Reshaping a minibinder against a PAAR domain-containing protein

The starting design is a 63-residue minibinder that rests its strands and nearby loops against a PAAR domain-containing protein from an unclassified Massilia. The target sequence may represent just one domain of that protein. Every structure and outcome here comes from prediction, and no affinity has been measured.

Target: MPDRFYMTLGATTTAGGEVTSASSLTAIDGAAIALEGDTVSCPRCLSDGVIAPDGPRLDVAHEGRQYALDGDLCLCKCNPPPRLVAVQTRSGQRVEA

Starting binder: SAYVFMDSELLGKLRPFGLAGIKYKDENGNDVILLYDYEKEETKTFKSEKEVEAYLEKLAESQ

This is the structural model for those sequences.
Amino acid sequence: MPDRFYMTLGATTTAGGEVTSASSLTAIDGAAIALEGDTVSCPRCLSDGVIAPDGPRLDVAHEGRQYALDGDLCLCKCNPPPRLVAVQTRSGQRVEA
Amino acid sequence: SAYVFMDSELLGKLRPFGLAGIKYKDENGNDVILLYDYEKEETKTFKSEKEVEAYLEKLAESQ
């Protein structure tokens, strides 16, 4: 079972926002997997944000951008930034300790 | 408010300091650079890449 699940277009944040772009070439159930730097809405601080990686992950990337995982950051005006929340539990990364 | 990735050169300078960053335009069209410090779990804003580079030099001097 994966330890960290992929974030996809339309998935949510802890601040009630959602992923608004997904720049990879891979989809899960018809929703593309988002990458580092993809955009996220944030209704809490009323600014858009971008995905930044946080926490352990496999060394894989799409055109130099890491794949977004649950628990990654939404870098917006909120301090601290909200965290991404995956909507699917079928695919992700198994990250060893 | 439009977000853009910072160019790869500055991004490479941020990673050794444990920082992530984005650049965007405010409501007046002025550049804003937002940095996140992974250790402190805090954000800071800057008006230019020049200010960011000065901040990084300050961090390096704290050795």

The binder's Tyr36, on its second strand, lies against a nonpolar patch formed by the target's Leu73, Leu75 and Pro81. From the first strand, Ile22 meets target Val50 and Leu75, and Tyr24 leans on target Lys77. The binder's loops add Tyr3, Phe5 and Tyr38, and its third strand adds Thr43. This design is the current lead until a mutant improves on it.

1. Ala20Ile with Tyr36Lys lowers predicted affinity. In the current lead, Ala20 only grazes target Ala52 and Leu75, while Tyr36 covers the nonpolar patch. The mutant cannot be placed reliably, so its contacts are unknown. A charged lysine seems a poor substitute for the ring, though the bulkier isoleucine may also matter.

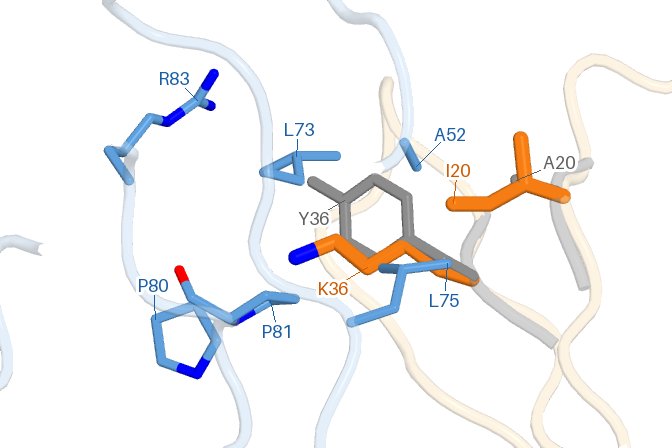
Tyr36Lys and Ala20Ile are overlaid on the earlier pose, with old side chains gray, new ones orange, and target residues including Ala52, Leu73, Leu75 and Pro81 blue. Only one of the repeated predictions is pictured each time, with dashes for its possible hydrogen bonds; the discussion ignores those that don't recur across predictions.

2. Pairing Tyr36Leu with Tyr38Lys sends computed binding down. The binder's Tyr38 ordinarily hydrogen bonds to the backbone of target Pro53 and rests against Asp54 and Leu73. With both rings gone, no dependable pose emerges, even though leucine keeps position 36 nonpolar.

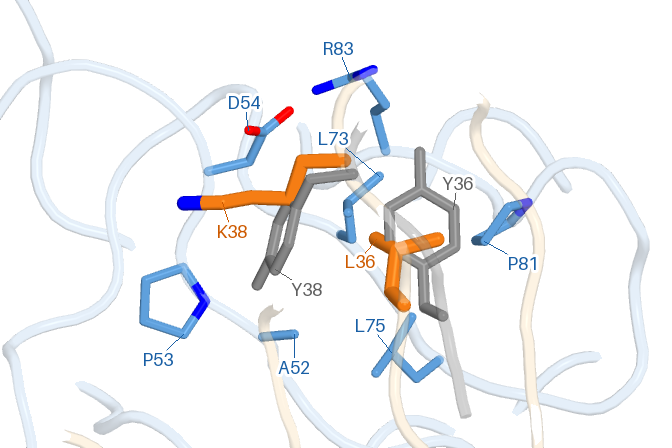
Tyr38Lys and Tyr36Leu are shown with target Pro53, Asp54, Leu73, Leu75 and Pro81.

3. Phe5Thr leaves predicted affinity about the same. The binder's loop phenylalanine touches target Glu36, whereas the smaller threonine finds no lasting partner. That contact apparently contributes little in this pose. The current lead keeps Phe5.

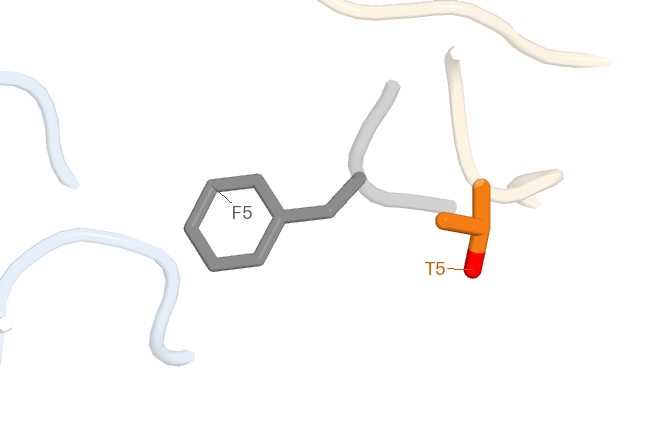
Phe5Thr is shown with the old binder laid onto the new pose and no target residue near enough to draw.

4. The mutant carrying Arg15Tyr and Tyr24Asp is predicted to bind more weakly. Arg15, on the binder's first helix, has no regular contact with the target, while Tyr24 lies against target Lys77. Aspartate could in principle pair with that lysine, but there is no trustworthy pose to support the idea. Either losing the ring or altering the helix could be responsible.

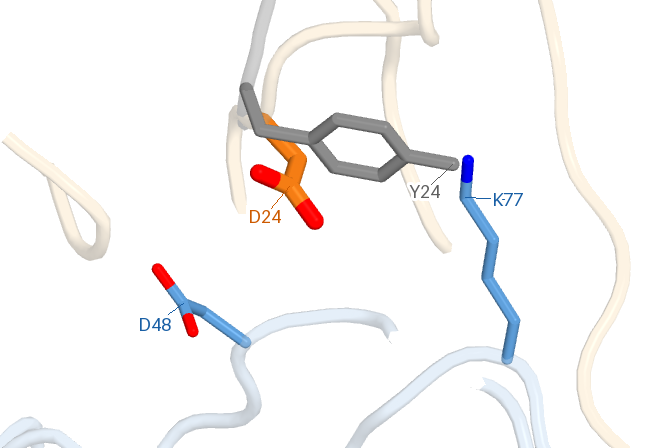
Tyr24Asp appears beside target Asp48 and Lys77.

5. With Tyr38Lys alone, predicted affinity decreases. The swap removes the tyrosine that bonds to target Pro53 and sits against Asp54 and Leu73, and the binder's placement becomes uncertain. A positive charge near Asp54 is evidently not enough to compensate in this setting.

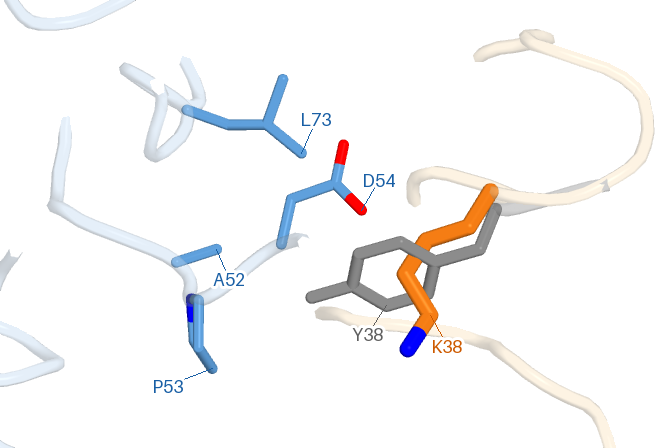
Tyr38Lys is overlaid on the earlier pose near target Ala52, Pro53, Asp54 and Leu73.

6. Combining Ala20Val with Tyr38Lys sends computed binding sharply up, and this mutant becomes the current lead. Where alanine scarcely reached the target, Val20 presses against its Asp54 and Leu73. Lys38 gives up the tyrosine's hydrogen bond and forms a salt bridge with Asp54. The whole binder shifts: its Tyr3, Phe5 and Ile22 gain contacts with target Arg65, Gly64 and Glu36 respectively, while Thr43 leaves target Pro81. Only valine separates this mutant from the previous one, so it may seat the binder where the lysine's charge becomes useful. Whether valine would help without the lysine is untested.

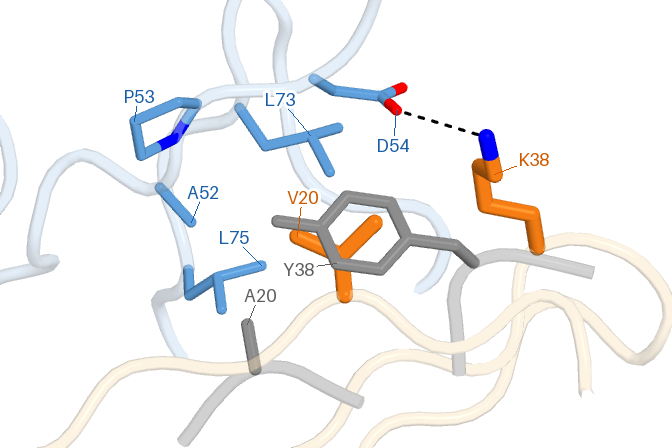
Tyr38Lys and Ala20Val are shown among target Ala52, Pro53, Asp54, Leu73 and Leu75.

7. Tyr24Arg plus Tyr36Arg causes a large decrease in predicted affinity. In the shifted lead, Tyr24 rests on target Val50, and Tyr36 still covers Leu73, Leu75 and Pro81. The mutant has no reliable pose. Both swaps bring charge to nonpolar surfaces, a plausible reason for the loss.

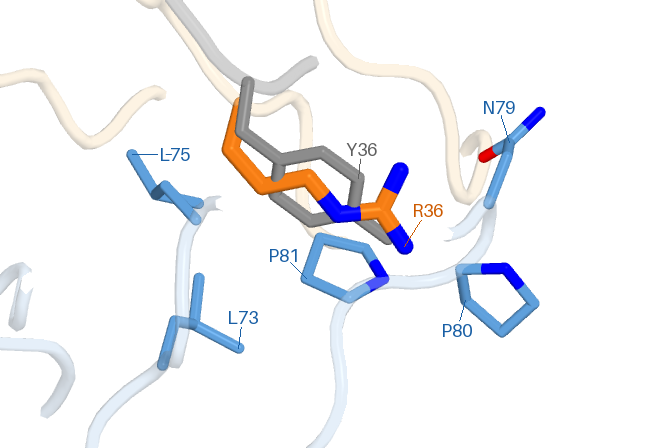
Tyr36Arg is drawn with target Leu73, Leu75, Asn79, Pro80 and Pro81.

8. Computed binding goes far down with Tyr3Arg and Tyr36Ile. The current lead's Tyr3 hydrogen bonds to target Glu36 and lies against Arg65. An arginine there might be repelled by Arg65, and isoleucine may cover the leucine patch less fully than a ring. Without a credible placement for the mutant, both remain guesses.

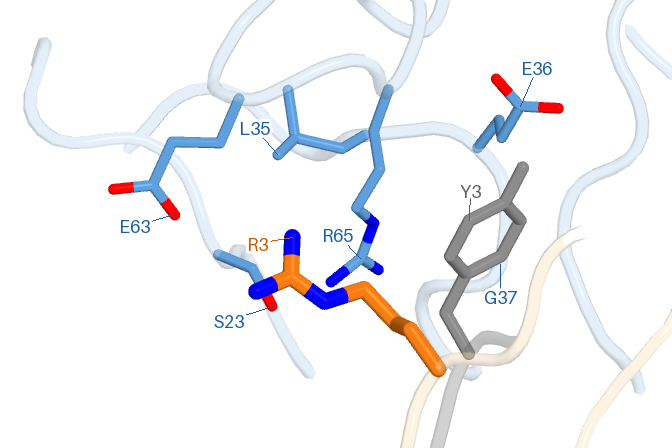
Tyr3Arg is overlaid on the earlier pose near target Glu36, Gly37, Glu63 and Arg65.

9. A mutant with Tyr36Val and Glu41Thr is predicted to bind much more weakly. Glu41, on the binder's third strand, only brushes target Asn79 and Pro80, so suspicion falls more naturally on shrinking Tyr36 over the nonpolar patch. The pose is unresolved, however, and the two effects cannot be separated.

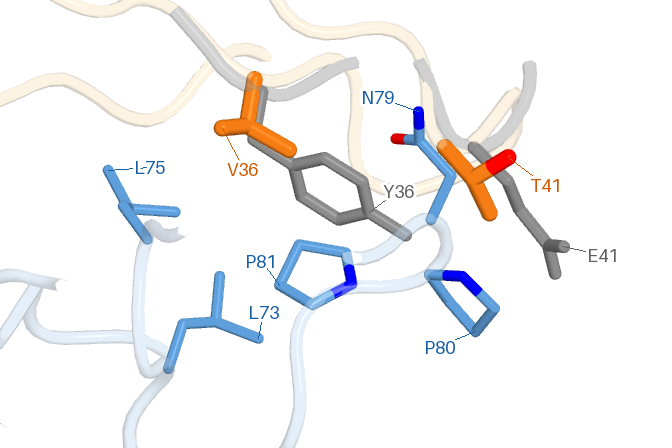
Tyr36Val and Glu41Thr appear with target Leu73, Leu75, Asn79, Pro80 and Pro81.

10. After Tyr3Trp and Glu42Phe, predicted affinity decreases steeply. Tryptophan is bulkier than Tyr3 and lacks its hydroxyl, which may spoil the fit beside target Glu36 and Arg65. Phenylalanine replaces a charged binder residue that merely skims target Asn79. No convincing pose shows what either new ring does.

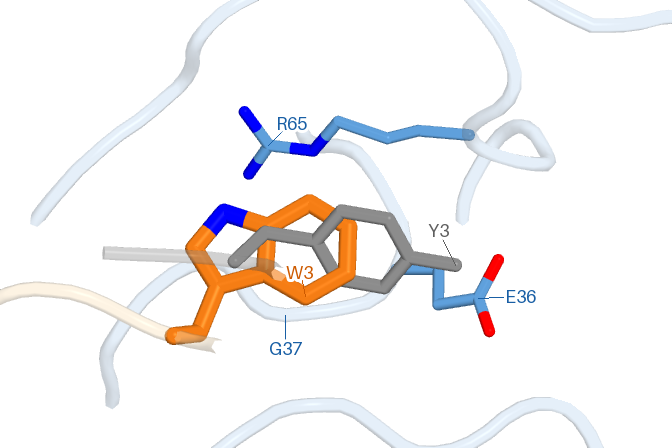
Tyr3Trp is shown beside target Glu36, Gly37 and Arg65.

11. Val20Ser together with Leu34Arg brings computed binding far down. Ser20 hydrogen bonds to target Asp54 but gives up valine's contact with Leu73. Arg34, on the binder's second strand, touches target Leu75 as leucine did and adds a hydrogen bond to its backbone, while the binder's Tyr36 loses touch with Leu75. The new polar bonds, which must compete with water, seem poor compensation for lost nonpolar contact.

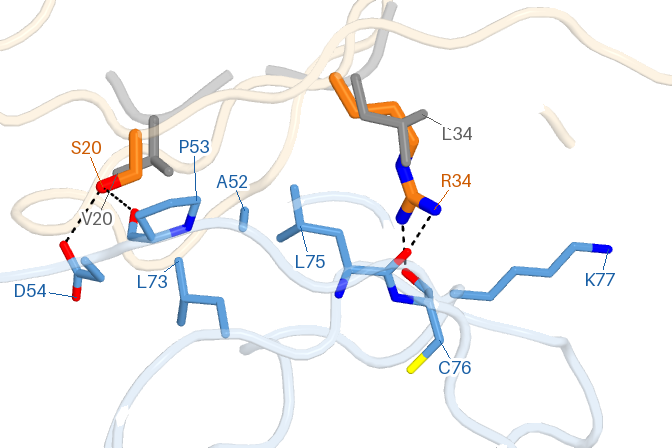
Val20Ser and Leu34Arg are drawn with target residues including Asp54, Leu73 and Leu75.

12. With Tyr24Leu, predicted affinity increases, and the swap joins the current lead. Leucine sits on target Val50 just as tyrosine did. Nearby, the binder's Val20 gains contact with target Ala52, and Ile22 loses contact with target Gly37. A smaller, wholly nonpolar side chain may suit Val50 and let the first strand settle more comfortably.

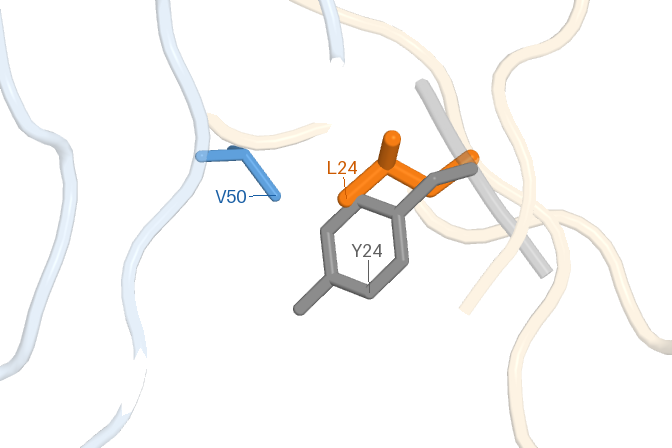
Tyr24Leu appears next to target Val50.

13. Leu14Ile and Ile22Val give a mutant predicted to bind far more weakly. Neither residue at helix position 14 holds a target contact. Ile22 reaches target Glu36 and Val50, whereas the shorter valine meets Ala52 instead. Lost reach is a reasonable explanation, although the helix swap could also disturb the binder's own fold.

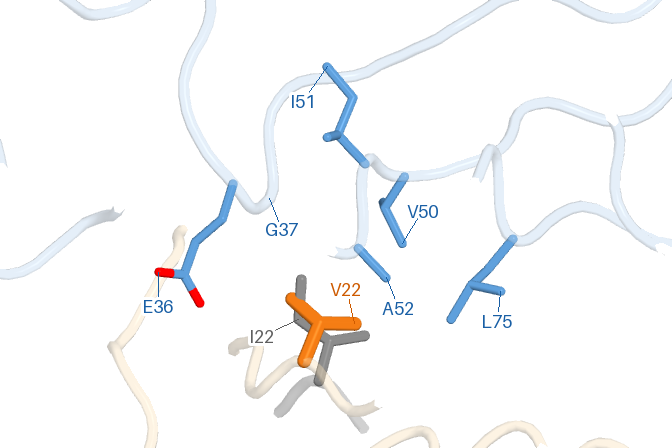
Ile22Val is shown with target residues including Glu36, Val50 and Ala52.

14. Computed binding drops heavily with Tyr36His and Glu41Gln. Histidine retains the tyrosine's target partners, Leu73, Leu75 and Pro81. Gln41 keeps the backbone hydrogen bond that Glu41 now makes to target Asn79, and also touches Pro80. These local contacts do not explain the drop. Farther away, the binder's Phe5 loses target Arg65 and Ile22 loses target Val50, suggesting a looser fit overall.

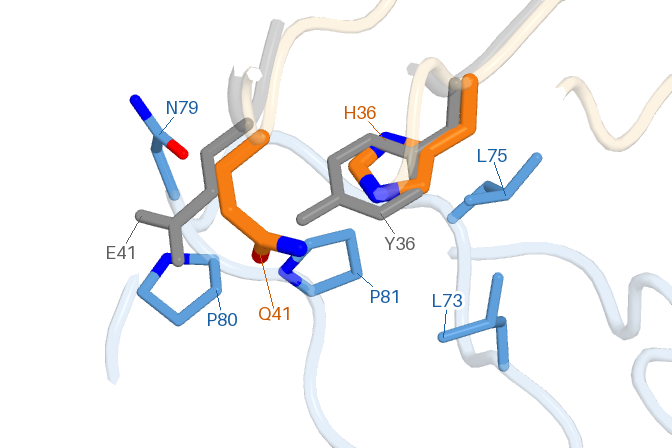
Tyr36His and Glu41Gln are drawn beside target Leu73, Leu75, Asn79, Pro80 and Pro81.

15. Tyr3Phe with Tyr36Arg greatly decreases predicted affinity. The current lead's Tyr3 lies against target Glu36, Gly37 and Arg65, and phenylalanine preserves its ring. Arginine facing the nonpolar patch looks the more disruptive change, but the mutant cannot be positioned with confidence and neither swap is isolated.

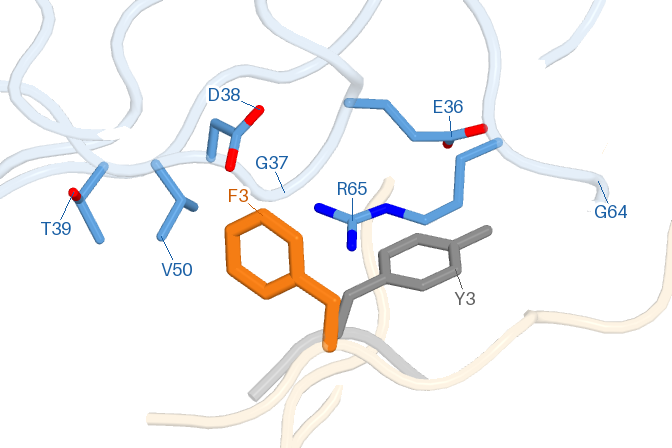
Tyr3Phe is overlaid on the earlier pose near target residues including Glu36, Gly37 and Arg65.

16. The mutant with Ser8Lys and Gly12Ala is predicted to bind more tightly, and both swaps are carried forward. Neither helix position had a lasting target contact before. Now Lys8 hydrogen bonds to the backbone of target Gly64, and the binder's Phe5 gains contact with target Glu63. Ala12 stays off the interface but may steady the helix, as alanine usually does in place of glycine. Either swap, or both, could supply the gain.

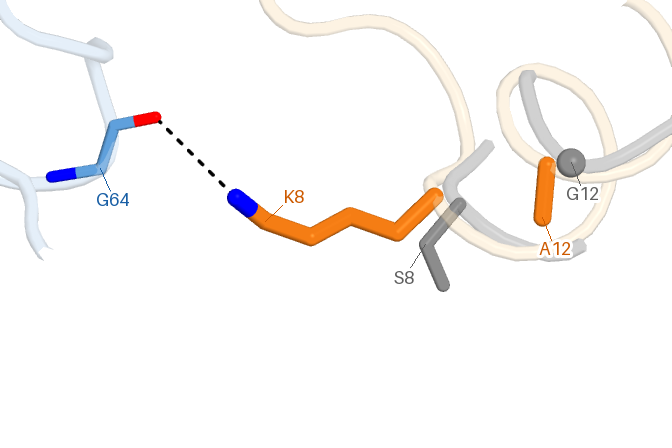
Ser8Lys and Gly12Ala are shown with target Gly64.

17. Ile22Leu takes computed binding down. Leucine keeps the contact with target Val50 but touches Gly37 in place of Glu36, and the binder's Val20 loses target Ala52. The two side chains are the same size, so branching probably matters here, and isoleucine's shape also tends to suit strands. The current lead keeps Ile22.

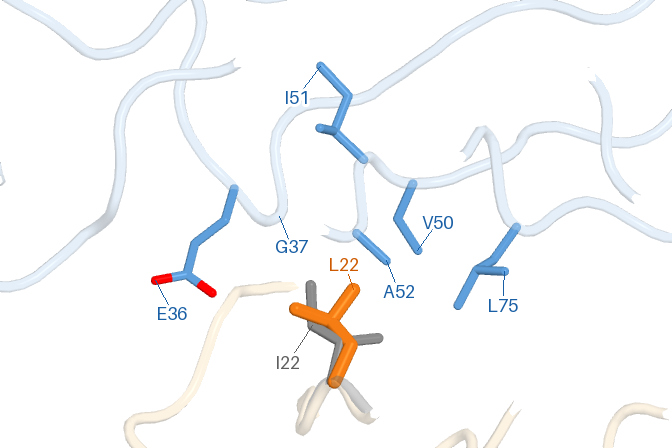
Ile22Leu appears among target residues including Glu36, Gly37, Val50 and Ala52.

The best design overall is mutant 16, which carries Ser8Lys, Gly12Ala, Ala20Val, Tyr24Leu and Tyr38Lys. It is predicted to bind far more tightly than the start, with a confidently modelled interface.

Final binder: SAYVFMDKELLAKLRPFGLVGIKLKDENGNDVILLYDKEKEETKTFKSEKEVEAYLEKLAESQ

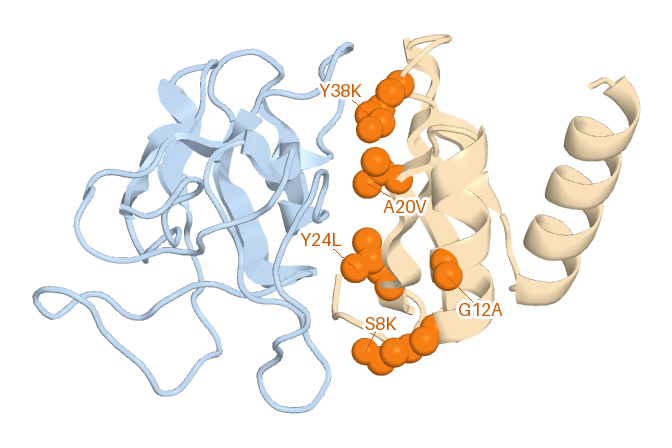
The whole final complex shows the target in pale blue and the binder in pale orange, with side chains that differ from the start as orange spheres.

The predictions favor a binder with a nonpolar center on its strands. Val20 covers target Ala52, Asp54 and Leu73, Ile22 and Leu24 share target Val50, Leu34 meets target Leu75, and Tyr36 spans target Leu73, Leu75 and Pro81.

Around that center, they favor rings and well-placed polar groups. The binder's Tyr3 lies against target Glu36, Gly37 and Arg65, and Phe5 follows the target loop from Glu63 to Arg65. Lys8 reaches that loop's backbone, and Glu41 makes a backbone hydrogen bond with target Asn79. Lys38 pairs with target Asp54, but is favored only alongside Val20.

The predictions argue against putting charged or small polar side chains in the center, even when they add hydrogen bonds, and against trading Ile22 for a close relative. They also favor keeping Tyr3 and Tyr36: every mutant replacing either loses predicted affinity, although each of those carries a second swap.